Researcher: The target is a DNA-binding transcriptional regulator of the ArsR family, from Actinomycetes: MSGRGMTVATGELGDPPADVLAEAAAAFGLLSSPPRLHIVWALAQGECDVTGLAERVGGALPAVSQHLAKLKLAGLVRSRREGRRVVYLIDDQDIVATVQVLVGRLAERAGRPGGHAHGLGA

The starting minibinder is: MSNITLEEAIDIFEDFLFNFPNFLEDMLKELKRLAKKDLKKYKKSAKKYKKEIEEYIKNGVELYDLLFN

Predicted starting complex, target first:
């Protein structure tokens, strides 16, 4: 927030620095992949290993493992080792909420009368 | 990609490698089960698993390049 006389009701800062916008754009770019978005959605519900995620999202283990590595590289997921397994999790609730809000809005839109009916209404 | 440390890059690659033996073990258990019960499914699964092993190796090379180059 810049101190340039913003109204108290807004409390709003100025524009984010360019590097913050670039980092956010990179994160959204990763989530633009439906399988990676599905993985993040699944992890928002609870931690899971790669086998459980592959079953949940319907993907092959090699692809899911690579998606998880990319998500971890971007800082969107974390992992820990439990015996012979690697367990993946999201501990940043802002990431969880962002995905849940967007997906929830789209599900509501698809369920409304006429919301997804782009047929021959002409 | 990111400005990660070498330690972080190694950790990510180790997770990927750590998942591979479990993947192979699960495949072998399934193939053993199918070989006794259903030759047609066995042949289909064996072809599928070969492709998945090849893909895992390919994805490992791509991940290595991403992390260390």
């Amino acid at each position: 927030m810049s101190g340039r006389g913003m109204t108290v009701a807004t409390g709003e800062l100025g524009d984010p620095p360019a590097d913050v916008l670039a980092e956010a754009a990179a994160a959204f770019g990763l989530l633009s992949s439906p399988p990676r978005l599905h993985i993040v959605w699944a992890l928002a519900q609870g931690e899971c290993d790669v086998t459980g995620l592959a079953e949940r999202v319907g993907g092959a283990l090699p692809a899911v493992s690579q998606h998880l590595a990319k998500l971890k590289l971007a800082g969107l997921v974390r992992s820990r080792r439990e015996g012979r397994r690697v367990v993946y999790l999201i501990d940043d609730q802002d990431i969880v909420a962002t995905v849940q809000v967007l997906v929830g809005r789209l599900a509501e839109r698809a369920g409304r009368p006429g919301g997804h009916a782009h047929g021959l209404g002409a | 990609m990111s400005n990660i440390t070498l330690e972080e890059a190694i950790d990510i690659f180790e997770d990927f490698l750590f998942n591979f033996p479990n993947f192979l073990e699960d495949m072998l258990k399934e193939l053993k089960r199918l070989a006794k019960k259903d030759l047609k499914k066995y042949k289909k699964s064996a072809k599928k698993y070969k492709k998945e092993i090849e893909e895992y190796i390919k994805n490992g090379v791509e991940l290595y390049d991403l992390l260390f180059n």

Modeller: The structures and binding outcomes here are all predictions, with no experimental measurements behind them.

Researcher: Binder N59, in helix 2, hydrogen-bonds to the backbone of target P62 and lies against target Q66, bonding to it through its own backbone. Does N59F favour or disfavour binding?

Modeller: It is predicted to disfavour binding. The ring meets target Q66, A69 and K70, but those hydrogen bonds go, as does the one from binder E62 to Q66. Extra packing probably cannot repay that loss. The starting design remains our template, the one we build on.

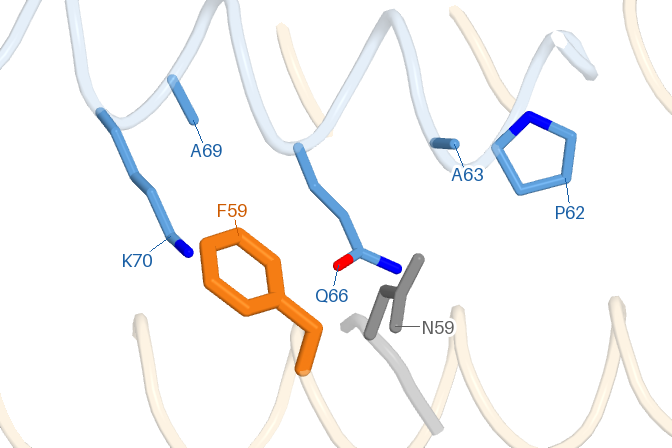
N59F near target P62, Q66, A69 and K70, with the old side chain gray, the new one orange and target residues blue. Throughout, dashed lines are the polar contacts of just the one model drawn; only those that persist from model to model count as bonds in the text.

Researcher: Binder F18, in helix 1, rests against target R81, R84, R85 and V86. Does F18L retain, exceed or fall short of the template's binding?

Modeller: It exceeds it in the predictions, so F18L joins the template. Leucine keeps contact with target R81 and V86. Binder D11 gains a salt bridge and a backbone hydrogen bond to R81, while binder N19 leaves V86 and bonds to target S65. The smaller side chain may let these polar neighbours settle closer.

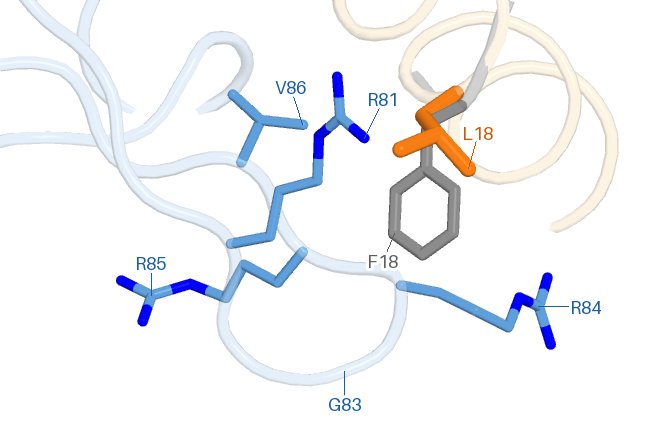
F18L beside target R81, R84, R85 and V86.

Researcher: On this template, binder N59 still hydrogen-bonds to target P62 and Q66. Could N59F give a tighter hold here?

Modeller: No, the modelled hold is looser. Phenylalanine again reaches target Q66, A69 and K70 at the expense of hydrogen bonds, including those from binder Y56 and E62. Both backgrounds suggest that this spot suits a polar amide.

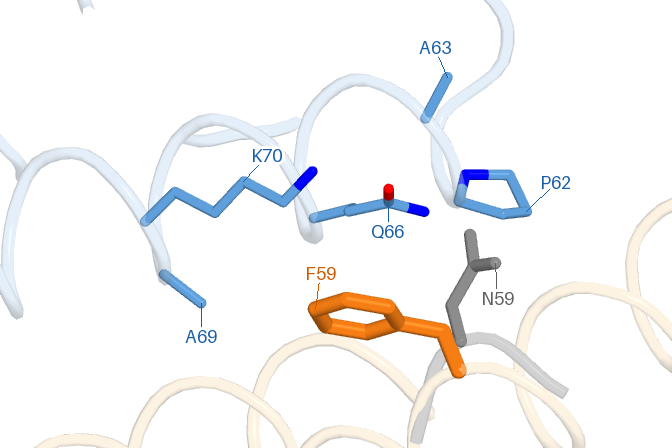
N59F among target P62, Q66, A69 and K70.

Researcher: Binder F16, in helix 1, lies across target S65 and Q66. What's the binding outcome of F16L?

Modeller: A large predicted reduction. Leucine only grazes S65, and binder Y56 and E62 lose their hydrogen bonds to target S65 and Q66. The broad ring probably covers this stretch of helix in a way leucine cannot.

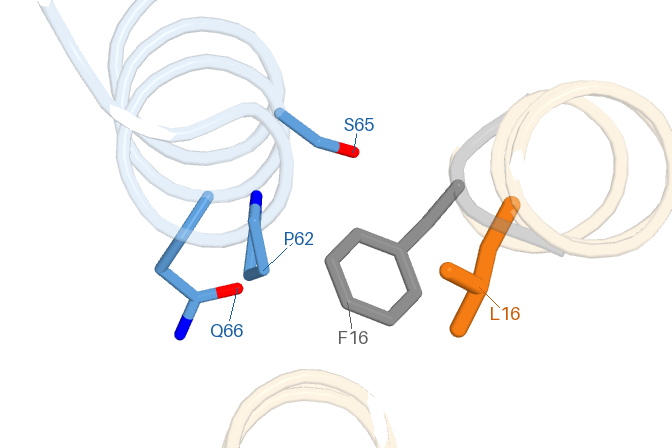
F16L facing target P62, S65 and Q66.

Researcher: Binder Y56, in helix 2, contacts target L61, P62 and S65, hydrogen-bonding to the serine. Is Y56N favourable for binding?

Modeller: It is computed to be unfavourable. Asparagine keeps only P62, and binder F16 loses contact with target Q66, although binder F23 picks up target V50 and S65. The short side chain likely leaves the ring's space underfilled.

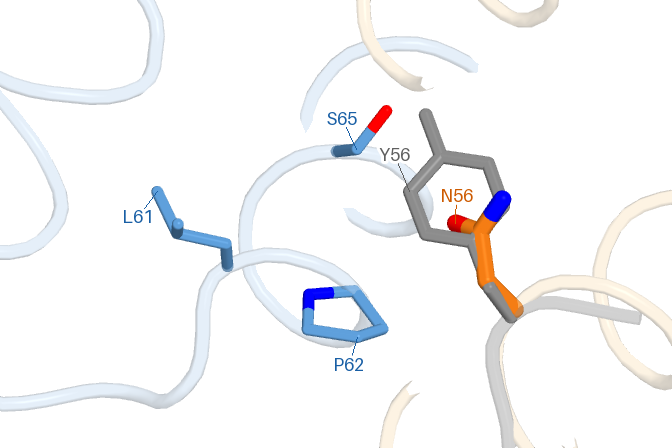
Y56N beside target L61, P62 and S65.

Researcher: Binder M1, in the terminal loop, just brushes target A26. How does the M1P design compare with the template?

Modeller: It retains about the same predicted binding. Proline settles against target L73, and binder L66 reaches target K70, but these contacts apparently add little. The template keeps methionine.

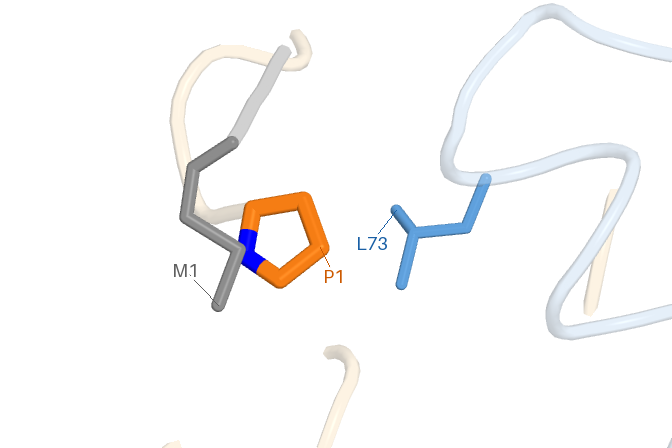
M1P near target L73.

Researcher: Binder I12, in helix 1, nestles against target A69, K72 and L73. Could I12E tighten the hold?

Modeller: No, the expected hold is far looser. The binder cannot be placed reliably, so its new contacts are unknown. The replacement probably pushes a charge into a greasy patch, a cost that nearby K72 does not offset.

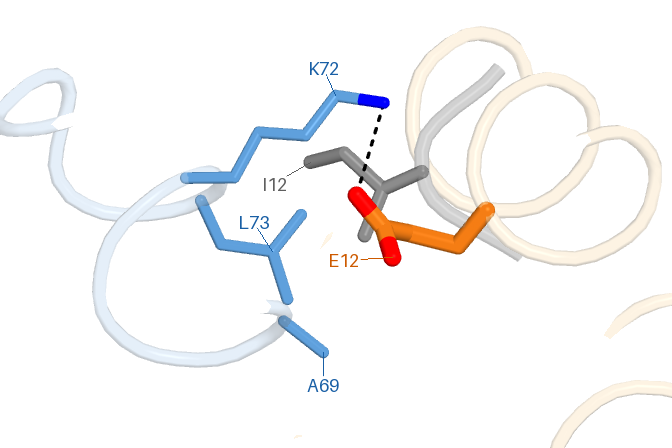
I12E with target A69, K72 and L73.

Researcher: Binder D15, in helix 1, forms salt bridges with target K72 and R81, hydrogen-bonds to S79 and touches V86. What does D15E do to binding?

Modeller: It reduces predicted binding. Glutamate keeps the other partners but loses R81, and binder D11 loses its bonds to that arginine too. The charge is unchanged, so the extra length likely upsets the network's geometry.

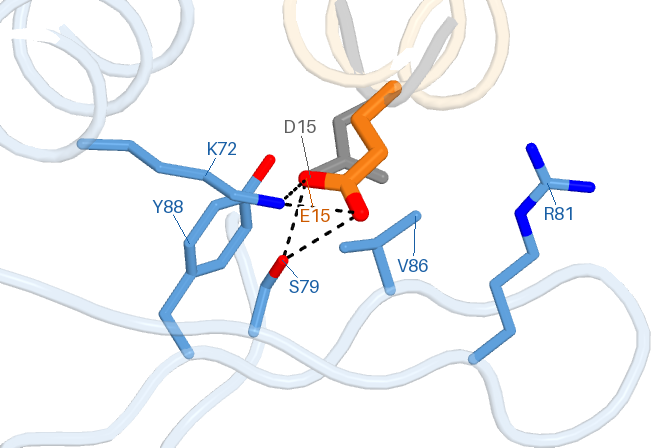
D15E among target K72, S79, R81 and V86.

Researcher: Back at binder I12, against target A69, K72 and L73, does I12R favour or disfavour binding?

Modeller: It strongly disfavours modelled binding, and no dependable bound arrangement emerges. With either charge faring so poorly, the patch appears to need a compact hydrophobic side chain.

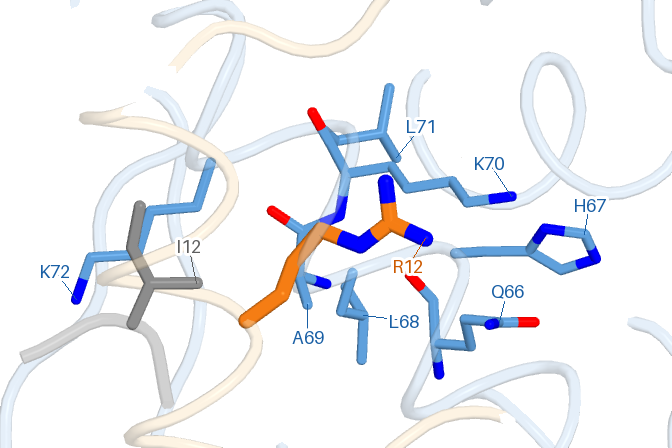
I12R laid onto the earlier design's pose, near target Q66, A69, K70 and K72.

Researcher: Binder F16 covers target S65 and Q66. Does the F16V design match, exceed or fall short of the template?

Modeller: Its computed binding falls far short. Valine makes only glancing contact with target S65 and A69. As with leucine, being hydrophobic seems insufficient without the ring's reach.

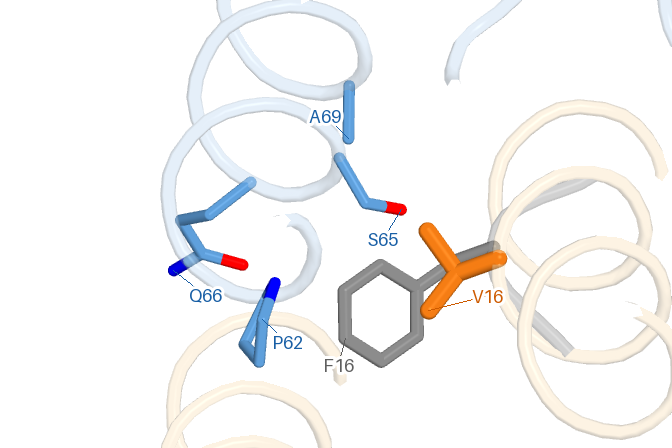
F16V facing target S65, Q66 and A69.

Researcher: Binder M1 hardly meets target A26. Could M1Y strengthen the hold?

Modeller: No, the predicted hold stays similar. Tyrosine merely skims target L73, probably burying too little surface to matter. The template is unchanged.

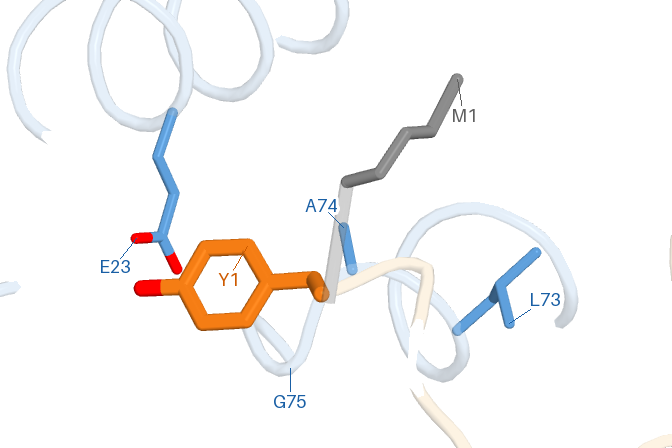
M1Y near target E23, L73, A74 and G75.

Researcher: Binder P21, in helix 1, has only faint contact with target R84. What's the outcome of P21I?

Modeller: An improvement in predicted binding, so the template now carries P21I alongside F18L. Isoleucine scarcely touches R84 either. Binder L18 gains contact with that arginine, while binder Y56 loses its hydrogen bond to target S65. These contacts do not clearly explain the gain. Proline lacks the backbone NH used in helical hydrogen bonding, so its replacement may steady the helix.

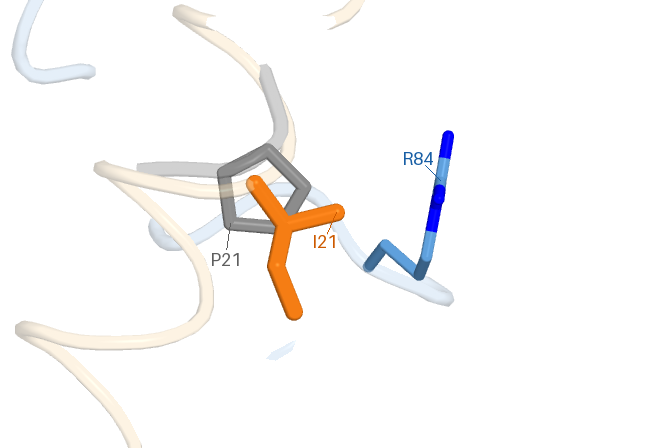
P21I near target R84.

Researcher: Binder F23, in helix 1, leans on target L61. Does F23Y help or hinder binding?

Modeller: Neither, by prediction, and it is not adopted. Tyrosine keeps the L61 contact, and binder E52 gains one with target P62. The ring seems to do the same job with or without a hydroxyl.

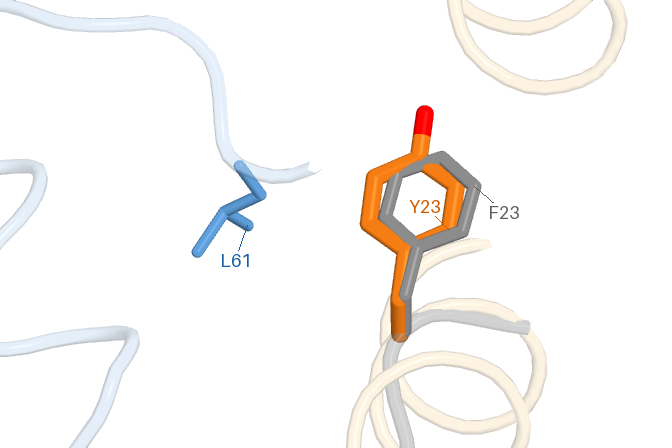
F23Y beside target L61.

Researcher: Binder M1 now has no consistent target partner. Where does M1E stand against the template?

Modeller: It retains similar modelled binding and is not carried forward. Glutamate finds no lasting partner either, suggesting that this terminus contributes little.

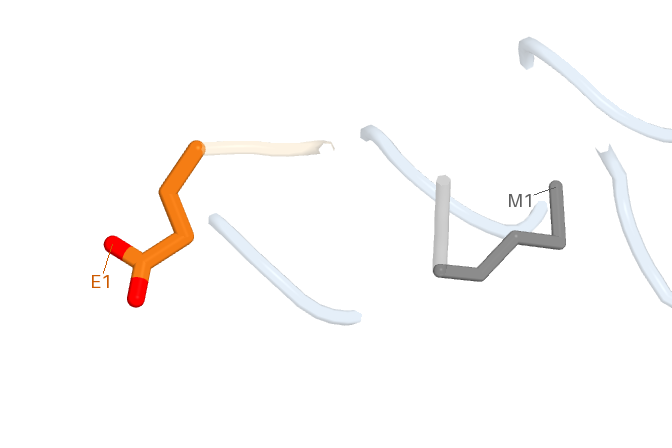
M1E with the old binder laid onto the new pose and no target residue close enough to draw.

Researcher: Binder E25, in helix 1, forms a salt bridge with target R84. Could E25D give a firmer hold?

Modeller: No, the expected hold is much the same, so E25 stays. Aspartate preserves the bridge, and binder N22 adds a hydrogen bond to R84. That flexible arginine sits in a loop and can probably accommodate either acid.

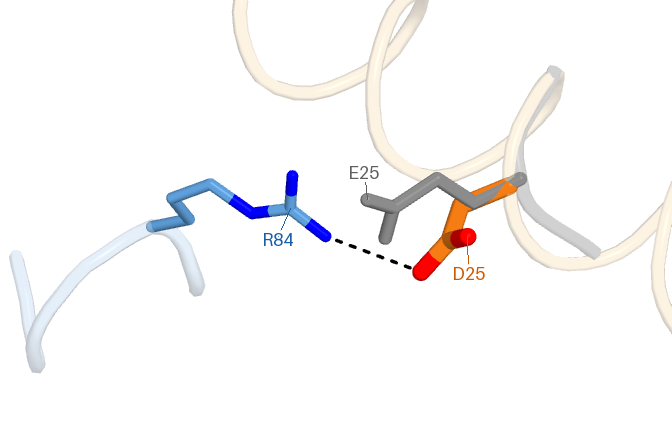
E25D beside target R84.

Researcher: Binder Y56 now sits against target L61, P62 and S65 without its hydrogen bond. What's the binding outcome of Y56R?

Modeller: A predicted reduction. Arginine keeps only P62. Binder F16 loses target S65 and Q66, and binder N19 loses target V50. Together with Y56N, this suggests that the ring both fills space and supports neighbouring contacts.

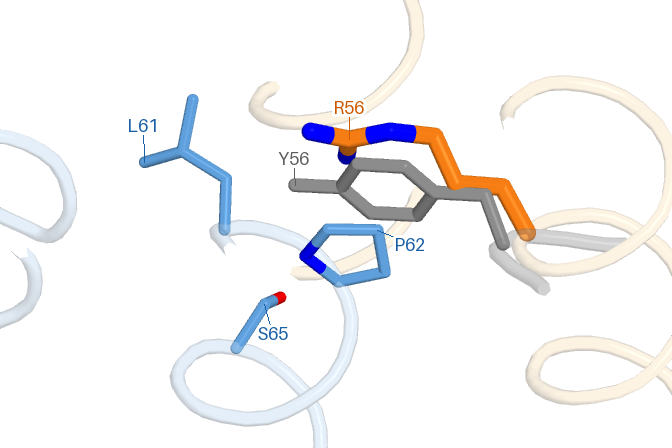
Y56R beside target L61, P62 and S65.

Researcher: Which design comes out best overall?

Modeller: The one carrying F18L and P21I, predicted to bind far better than the start and modelled with a confident interface: MSNITLEEAIDIFEDFLLNFINFLEDMLKELKRLAKKDLKKYKKSAKKYKKEIEEYIKNGVELYDLLFN

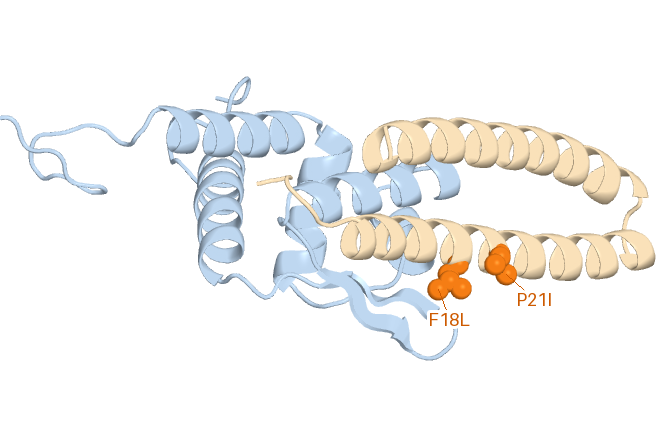
The final complex, with the target pale blue, the binder pale orange and the F18L and P21I side chains as orange spheres.

Researcher: What does this target want from a binder?

Modeller: The predictions favour a hydrophobic side chain at binder position 12, against target A69, K72 and L73, and aromatic rings at binder 16 and 56, covering the target helix from L61 to Q66. They also favour short polar side chains: binder D15 between target K72 and R81, and binder N59 bonding to target P62 and Q66.

In binder helix 1, leucine is preferred to phenylalanine at 18, beside target R81 and V86, and isoleucine to proline at 21, possibly for the helix's sake. Position 1 is tolerant, 23 accepts phenylalanine or tyrosine, and 25 takes either acid.

The replacements most costly to predicted binding put a charge at binder 12 or a smaller aliphatic side chain at 16. Lengthening the acid at 15, giving up the ring at 56 and trading the amide at 59 for phenylalanine are also disfavoured.